Mutations in a nanobody designed against a Tessaracoccus heavy metal-binding domain-containing protein

Target sequence: MTVPHPGPPAGPGPLPRPRPRPISPQPQRDIEPRRPSFVSYPVTVATTEFIPGREVVAVIGMVMGVATRPGDLAHNPEMAFIATAARQDAVGAMVLQAREAGADAVVGVRFDSGKLSEAVTELMAYGTAVRLRPL

Starting nanobody (VHH) sequence: QVQLVESGGGLVQAGGSLRLSCAASGITSSINNMGWYRQAPGKERELVAGIFVFTGNTYYADSVKGRFTISRDNAKNTVYLQMNSLKPEDTAVYYCAAFVFTIGARFYWGQGTQVTVSS

Backbone model:
């Protein structure tokens, strides 16, 4: 055994209700609403017009990606997660378009949304695909 | 163009399980998200579950959370709906759907597969 540095002492007695323990995959019975997580894209994505340490050497053009989500989320406990996940996926679609065009990054990223029907909301991400070089 | 082929429907007793499959073919690289909808006689078609293709995030109608699980096999462009703890109110025609963004936004639908849950 390596030298045991004392961490904090074992905690006080058990809390009354330990909540989610990811011990093993199992059916979802008492699920907390999921929170959105950070998504890393294969092409740099920024809401700014520039990327520190890099220089824009060409504008390829405008790129955009679209996702849809259910229009009626008012009574869904996961509505915030779904709304964010849809936007993250719209960015993913935009990034794939940019990558096919040979972009190093997409800058100036913005969103737009619209109602396709009462049941469906369209979410669009758009931005400028650029080529970069290091400074 | 995208074609969707569903399978796995049938008759099952309440409390039982079924697994639906939906295979997508054609120009599948343009699919942004996929999902399952259902329609019972005399009712409007409603969302059951969806999956975002890029991130893999899933979402569910409140009525099926904890009982149904959507998943996707990225290599085969196939989505699955595992339906556990089935209830008579789950009886419906289940439709696979794909949202495709190319020149414009399009939904493609499968022909549907019947799920009947007996009490």
């Amino acid at each position: 055994m390596t030298v045991p540095h004392p961490g904090p002492p074992a905690g006080p007695g058990p809390l009354p209700r330990p909540r989610p323990r990811p011990i093993s995959p199992q059916p979802q019975r008492d699920i907390e609403p999921r929170r959105p997580s950070f998504v890393s894209y294969p092409v740099t994505v920024a809401t700014t017009e520039f990327i520190p340490g890099r220089e824009v050497v060409a504008v390829i053009g405008m790129v955009m990606g679209v996702a849809t989500r259910p229009g009626d989320l008012a009574h869904n406990p996961e509505m915030a997660f779904i709304a964010t996940a849809a936007r993250q996926d719209a960015v993913g679609a935009m990034v794939l378009q940019a990558r096919e065009a040979g972009a190093d990054a997409v800058v100036g990223v913005r969103f737009d949304s619209g109602k396709l029907s009462e049941a469906v909301t369209e979410l669009m991400a758009y931005g400028t695909a650029v080529r970069l070089r290091p400074l | 163009q995208v074609q969707l082929v569903e399978s796995g429907g049938g008759l099952v007793q309440a409390g039982g399980s079924l697994r639906l499959s939906c295979a997508a073919s054609g120009i599948t690289s343009s699919i942004n998200n996929m999902g399952w909808y259902r329609q019972a006689p005399g009712k409007e078609r409603e969302l059951v579950a969806g999956i975002f293709v890029f991130t893999g995030n899933t979402y569910y109608a409140d009525s099926v959370k904890g009982r149904f699980t959507i998943s996707r096999d990225n290599a085969k462009n196939t989505v699955y709906l595992q339906m556990n703890s089935l209830k008579p109110e789950d009886t419906a025609v289940y439709y696979c759907a794909a949202f495709v963004f190319t020149i414009g936004a399009r939904f493609y639908w499968g022909q549907g597969t019947q799920v009947t849950v007996s009490s």

The site on this Tessaracoccus protein comprises a strand (Met64 to Pro70), a helix face (Phe81 to Gln97), further strand residues including Val120, and nearby loops. In the starting design, the nanobody's CDR1 and CDR3 lie along the first strand, while CDR2 covers the helix around target Asp89. Both chains are numbered sequentially, without an antibody numbering scheme.

All structures and binding effects here are computed, and only experiments could confirm them. Mutations are in the nanobody, and each mutant is compared with the parent sequence, the best design up to that point.

1. The p.Phe99Ile mutant, altered in CDR3, is predicted to bind worse. Phe99 spans target Val66, Ala67 and Thr68, whereas isoleucine reaches only Thr68 and the pose shifts. Reduced coverage of the strand in this pose may explain the loss.

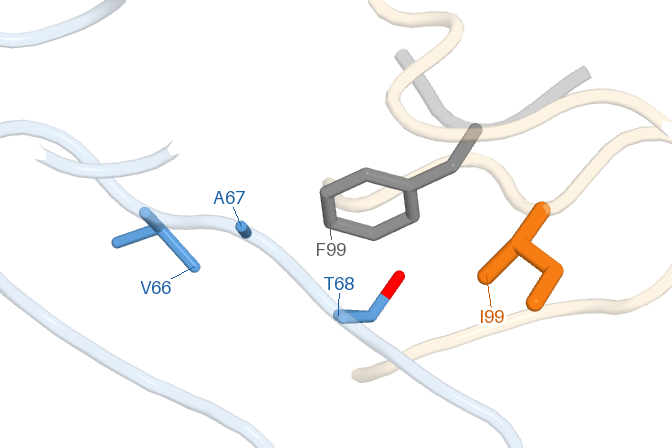
p.Phe99Ile beside target Val66, Ala67 and Thr68, with the old side chain gray, the new one orange and target residues blue. The close-ups each come from a single predicted structure, whose polar contacts are dashed; the discussion ignores those that don't recur across predictions.

2. With p.Phe52Asn in CDR2, predicted affinity decreases sharply. The parent's ring rests against Ala85, Ala86 and Asp89 of the target helix, and the mutant cannot be placed reliably. A small polar amide is probably a poor cover for the two alanine methyl groups.

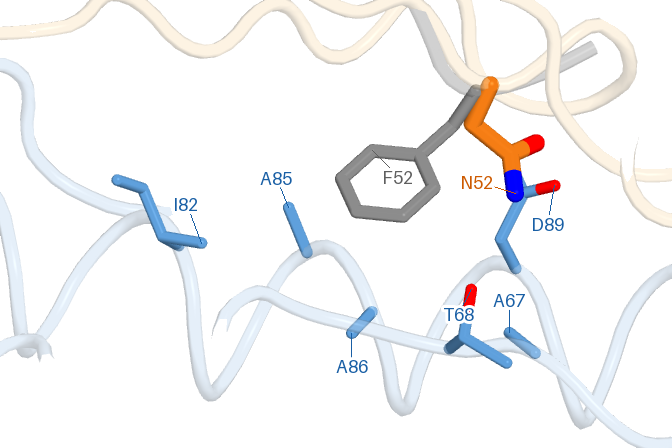
p.Phe52Asn laid onto the parent pose, near target Ala85, Ala86 and Asp89.

3. For p.Asn33Ala in CDR1, the predicted effect is strongly negative. Asn33 hydrogen-bonds to both the backbone and the side chain of target Thr68. Alanine has no polar side chain to do this, and no dependable complex emerges, suggesting that these bonds anchor the loop.

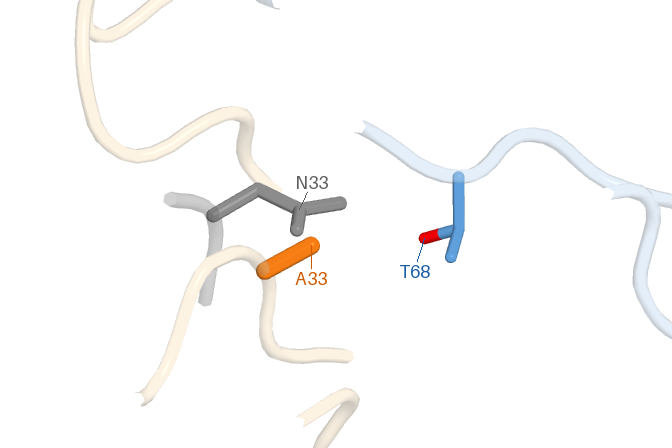
p.Asn33Ala next to target Thr68.

4. The CDR2 mutant p.Phe54Ser is predicted to bind much worse. Phe54 lies against target Tyr41, Gly92 and Leu96, and its backbone hydrogen-bonds to Asp89. The mutant's binding mode is unresolved, but serine is probably too small and polar to fill the space over the helix glycine.

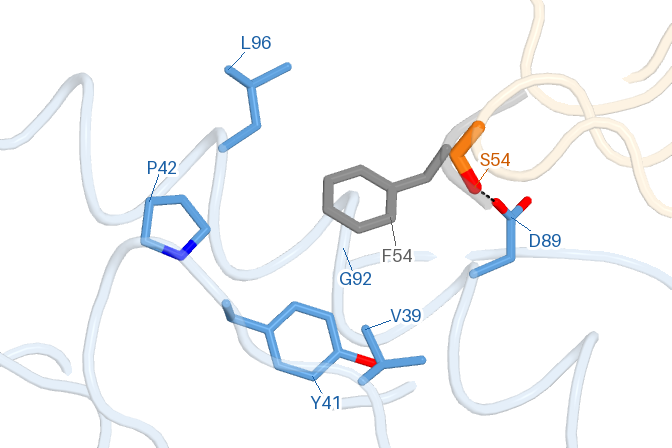
p.Phe54Ser with target Tyr41, Asp89, Gly92 and Leu96.

5. Combining p.Phe52Arg/p.Phe99Tyr causes a large decrease in predicted affinity. No reliable pose remains. Arginine replaces the ring over target Ala85 and Ala86 with a flexible, charged chain, while tyrosine adds a hydroxyl to the ring beside target Val66 to Thr68. Mutant 2 makes position 52 a suspect, but the two effects cannot be separated.

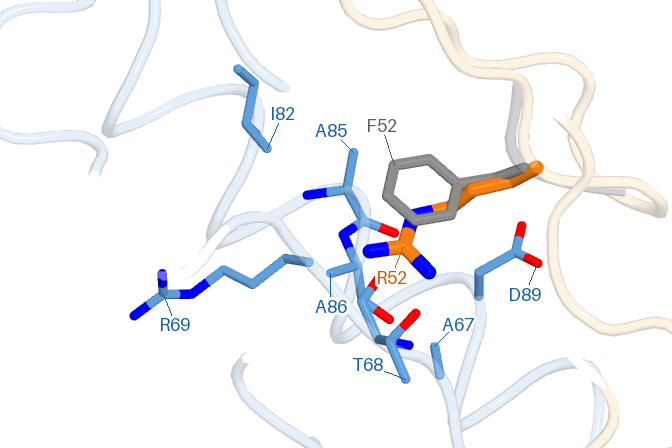
p.Phe52Arg laid onto the parent pose, near target Ala85, Ala86 and Asp89.

6. The p.Val53Ile mutation in CDR2 leaves predicted affinity essentially unchanged. Val53 bonds to target Asp89 through its backbone, and Ile53 only grazes that residue. The side chain seems to contribute little, and the looser contact carries no evident cost. The parent sequence keeps valine.

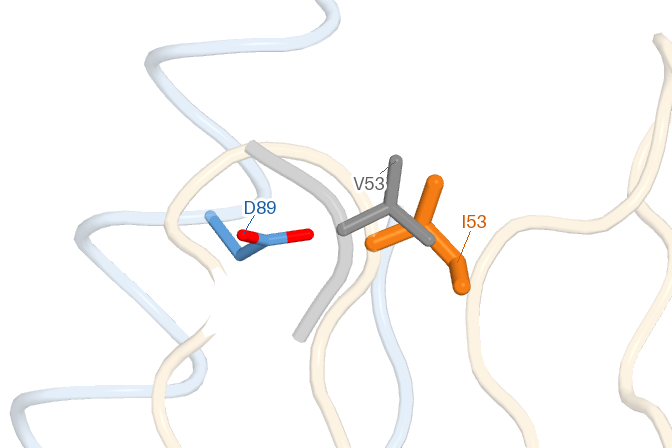
p.Val53Ile beside target Asp89.

7. The predicted effect of p.Phe52Ile is strongly negative. Isoleucine keeps the position hydrophobic, yet the model finds no trustworthy arrangement. Alongside mutant 2, this suggests that the target surface at Ala85, Ala86 and Asp89 calls for the size and flatness of a ring.

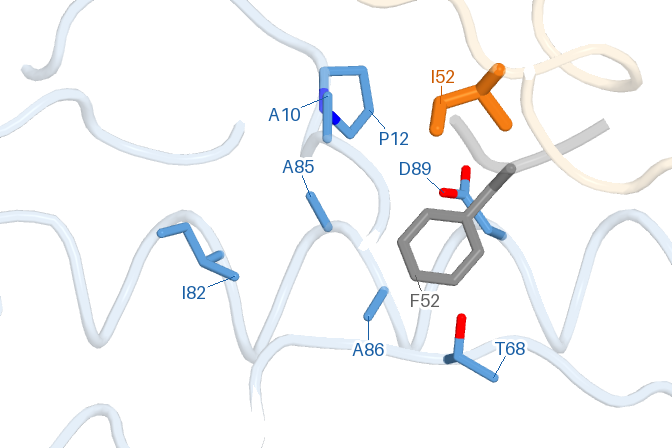
p.Phe52Ile with target Ala85, Ala86 and Asp89.

8. With p.Phe101Gln in CDR3, predicted affinity increases. Phe101 touches only target Val66. Glutamine hydrogen-bonds to the backbone of target Met64 and Val66 and lies against Gly65 and Val66. The pose shifts, bringing nanobody Phe107 against target Thr68. The amide probably helps by satisfying exposed backbone groups, which a phenyl ring cannot do. This mutant becomes the parent sequence.

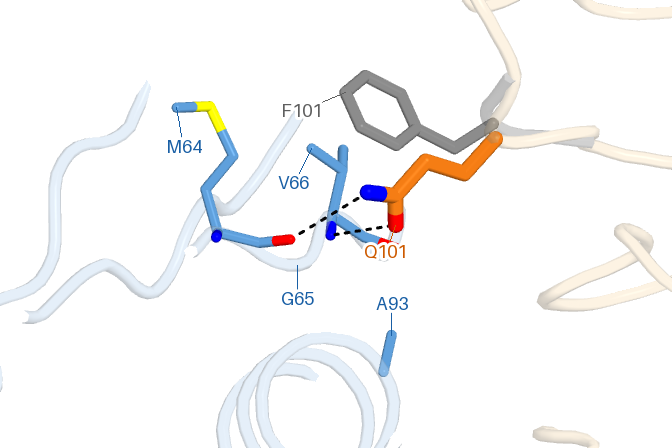
p.Phe101Gln along target Met64, Gly65 and Val66.

9. The p.Phe54Leu mutant is predicted to bind worse. Leucine retains the backbone bond to target Asp89 and contacts with Asp89, Gly92 and Leu96, but trades Tyr41 for Ala93. As the pose moves, nanobody Thr55 leaves target Val39 and nanobody Tyr37 meets target Ala119. Hydrophobic bulk appears to preserve a complex where serine could not, though less well than the ring.

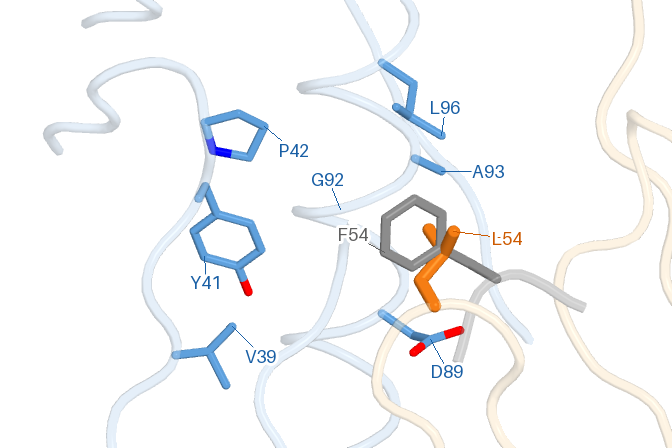
p.Phe54Leu among target Tyr41, Asp89, Gly92, Ala93 and Leu96.

10. For p.Thr55Ser/p.Gln101Phe, the predicted effect is negative. In CDR2, Ser55 keeps both hydrogen bonds to target Asp89 but, lacking threonine's methyl group, misses Val39. Restoring Phe101 removes the bonds to the target backbone at Met64 and Val66. Nanobody Phe107 also loses target Thr68, although Asn33 gains target Ala67 and Phe99 gains target Leu116. Given mutant 8, the reversion could account for the decrease, leaving serine's effect unknown.

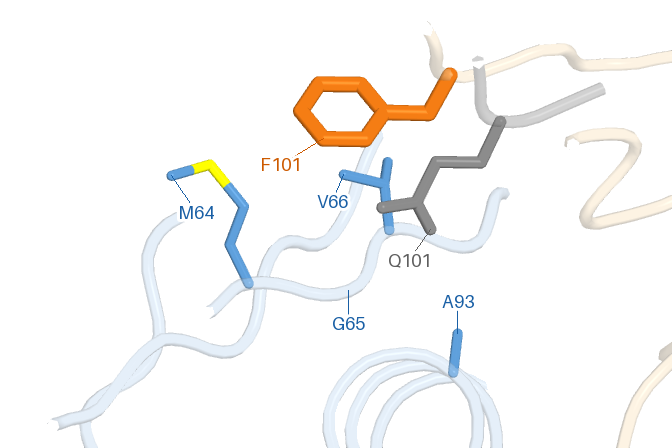
p.Gln101Phe near target Met64, Gly65 and Val66.

11. Predicted affinity decreases with p.Asn57Met/p.Phe107Leu. In CDR2, methionine keeps asparagine's contact with target Ala85 but loses Phe81. In CDR3, the ring that lay against target Thr68 and Val120 gives way to a leucine that merely brushes Val120. Nanobody Val53 loses its bond to target Asp89 and Thr55 leaves target Val39, while Phe99 gains target Leu116. Both loops appear less well seated, so neither mutation can be singled out.

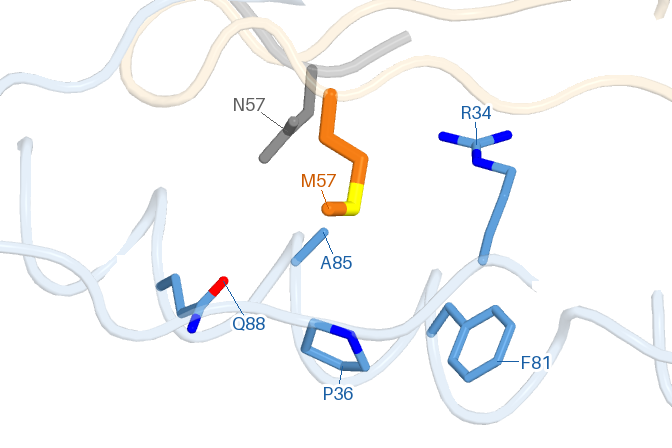
p.Asn57Met beside target Phe81 and Ala85.

12. The double mutant p.Tyr59Phe/p.Phe107Asn is predicted to bind worse. In CDR2, Phe59 preserves tyrosine's contacts with target Pro70 and Ile82, whereas the small, polar Asn107 makes only marginal contact with target Thr68 and Val120. Lost nonpolar contact at 107 is a plausible cause, as in mutant 11, but removing the tyrosine hydroxyl may also matter.

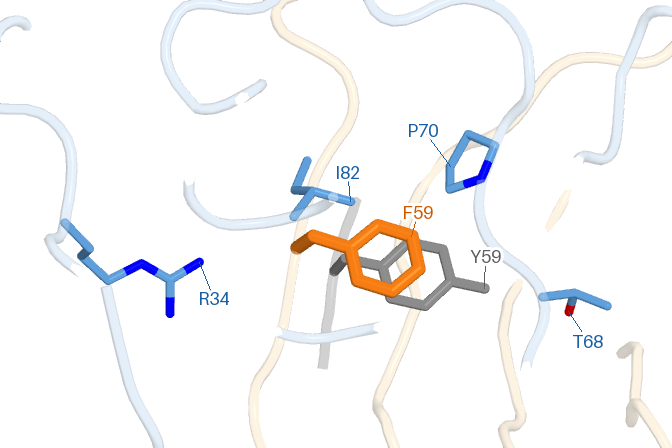
p.Tyr59Phe against target Pro70 and Ile82.

13. With p.Phe52Val/p.Thr55His, the predicted effect is strongly negative. The mutant has no credible placement on the target. Valine removes the ring over the helix alanines, and histidine puts a bulkier group where threonine touches target Val39 and bonds to Asp89. The result fits the earlier substitutions at 52 and says little about histidine alone.

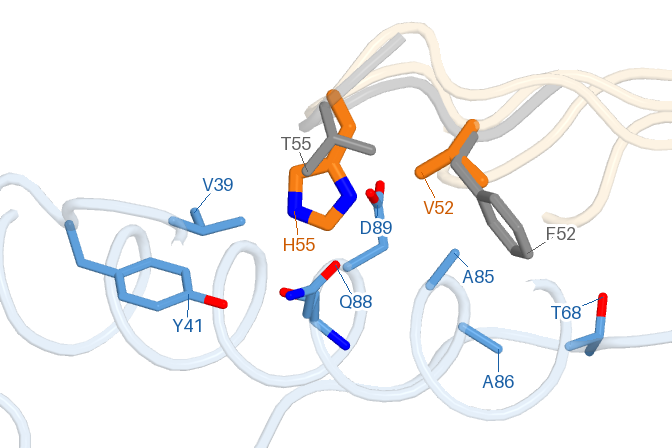
p.Phe52Val/p.Thr55His laid onto the parent pose, near target Val39, Ala85, Ala86 and Asp89.

14. The p.Phe99Val mutant is predicted to bind better. Valine keeps target Val66 and Thr68 but gives up Ala67. Nanobody Tyr37 gains target Ala119 and Val120, and nanobody Ala105 gains target Val66, while Gln101 retains its hydrogen bonds but loses its other contacts. A smaller residue may let its neighbors settle closer. The contacts do not fully explain the contrast with isoleucine, which was tested before Gln101 was present. Val99 joins the parent sequence.

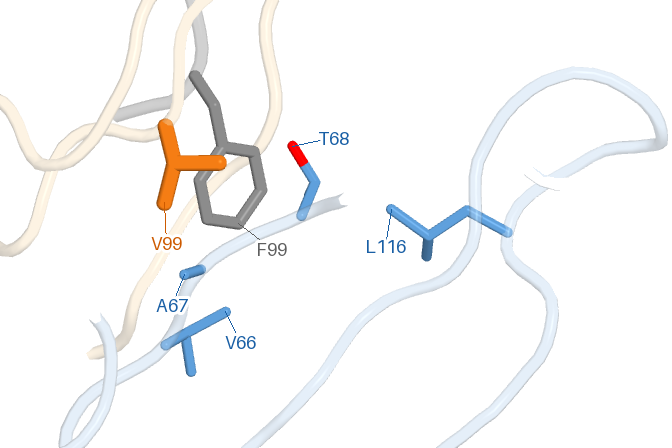
p.Phe99Val beside target Val66, Ala67 and Thr68.

15. For p.Phe52Tyr/p.Val53Arg, predicted affinity increases. Tyrosine preserves the ring contacts with target Ala85, Ala86 and Asp89 and adds a hydrogen bond to the Thr68 backbone, bridging helix and strand. Arg53, like valine, bonds to target Asp89 through its backbone, with no salt bridge modelled. Nanobody Asn57 regains target Ala85, and Gln101 regains target Gly65 and Val66. Nanobody Tyr37 loses its new contacts, and Tyr60 its bond to target Asn76. The tyrosine bond is an appealing explanation, but neither mutation is tested alone. Both enter the parent sequence.

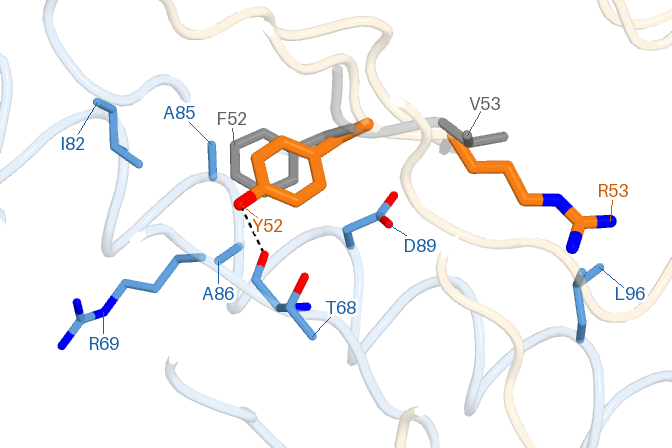
p.Phe52Tyr/p.Val53Arg with target Thr68, Ala85, Ala86 and Asp89.

16. The p.Asn33Leu mutant is predicted to bind much worse. Leucine is close to asparagine in size but cannot make its hydrogen bonds to target Thr68, and the complex can no longer be modelled with confidence. As with alanine, the missing amide is the likely cause.

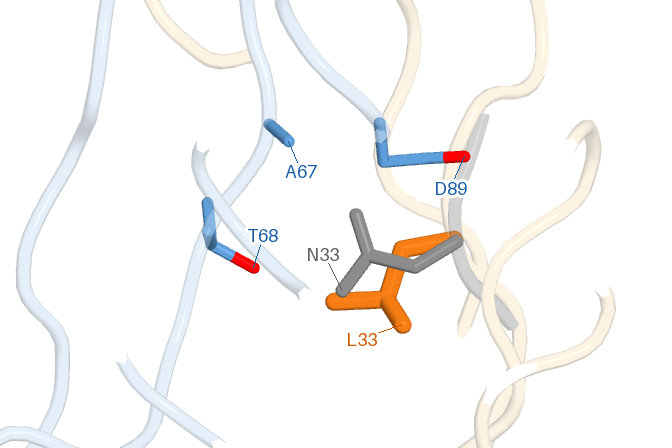
p.Asn33Leu laid onto the parent pose, near target Ala67 and Thr68.

17. With p.Asn33Arg/p.Phe54Glu, predicted affinity decreases steeply. No reliable binding mode is found. Arginine is probably too long to reproduce asparagine's bonds to target Thr68, and glutamate would put a negative charge beside target Asp89 and the nonpolar Gly92, Ala93 and Leu96. Both positions are sensitive in single mutants, so either mutation could suffice.

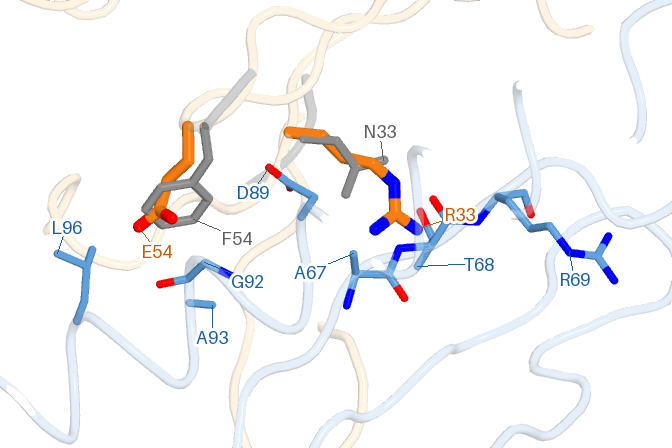
p.Asn33Arg/p.Phe54Glu laid onto the parent pose, near target Thr68, Asp89, Gly92, Ala93 and Leu96.

The best design overall is mutant 15, which carries p.Phe52Tyr/p.Val53Arg/p.Phe99Val/p.Phe101Gln. It is predicted to bind much better than the starting nanobody, with moderate confidence in the modelled interface.

Final sequence: QVQLVESGGGLVQAGGSLRLSCAASGITSSINNMGWYRQAPGKERELVAGIYRFTGNTYYADSVKGRFTISRDNAKNTVYLQMNSLKPEDTAVYYCAAVVQTIGARFYWGQGTQVTVSS

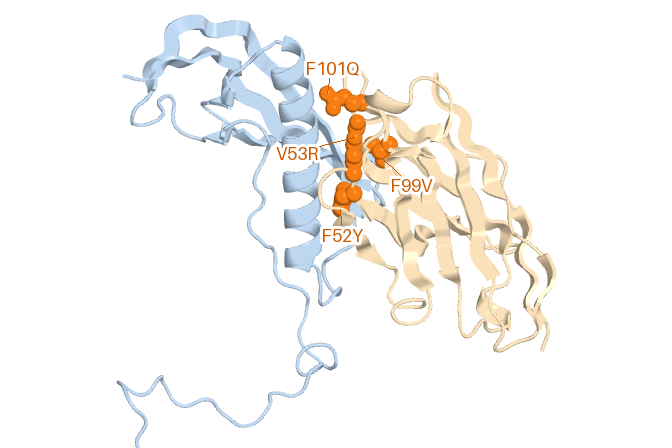
The final complex, with the target pale blue, the nanobody pale orange and side chains that differ from the start as orange spheres.

Along the target strand, the predictions favor amide side chains that hydrogen-bond to exposed backbone: nanobody Asn33 at target Thr68, and Gln101 at target Met64 and Val66. Between them, a compact valine suits position 99, at least with Gln101 present. Over the target helix, they favor aromatic rings at 52, against Ala85 and Ala86, and at 54, against Gly92, Ala93 and Leu96. Tyrosine at 52, tested only with Arg53, also reaches the strand. Position 53 contacts target Asp89 through its backbone and appears tolerant. Keeping nanobody Thr55, Asn57, Tyr59 and Phe107 is prudent, though the evidence comes only from double mutants. The predictions most clearly disfavor replacing Asn33, removing the ring at 52, and placing a small polar residue at 54.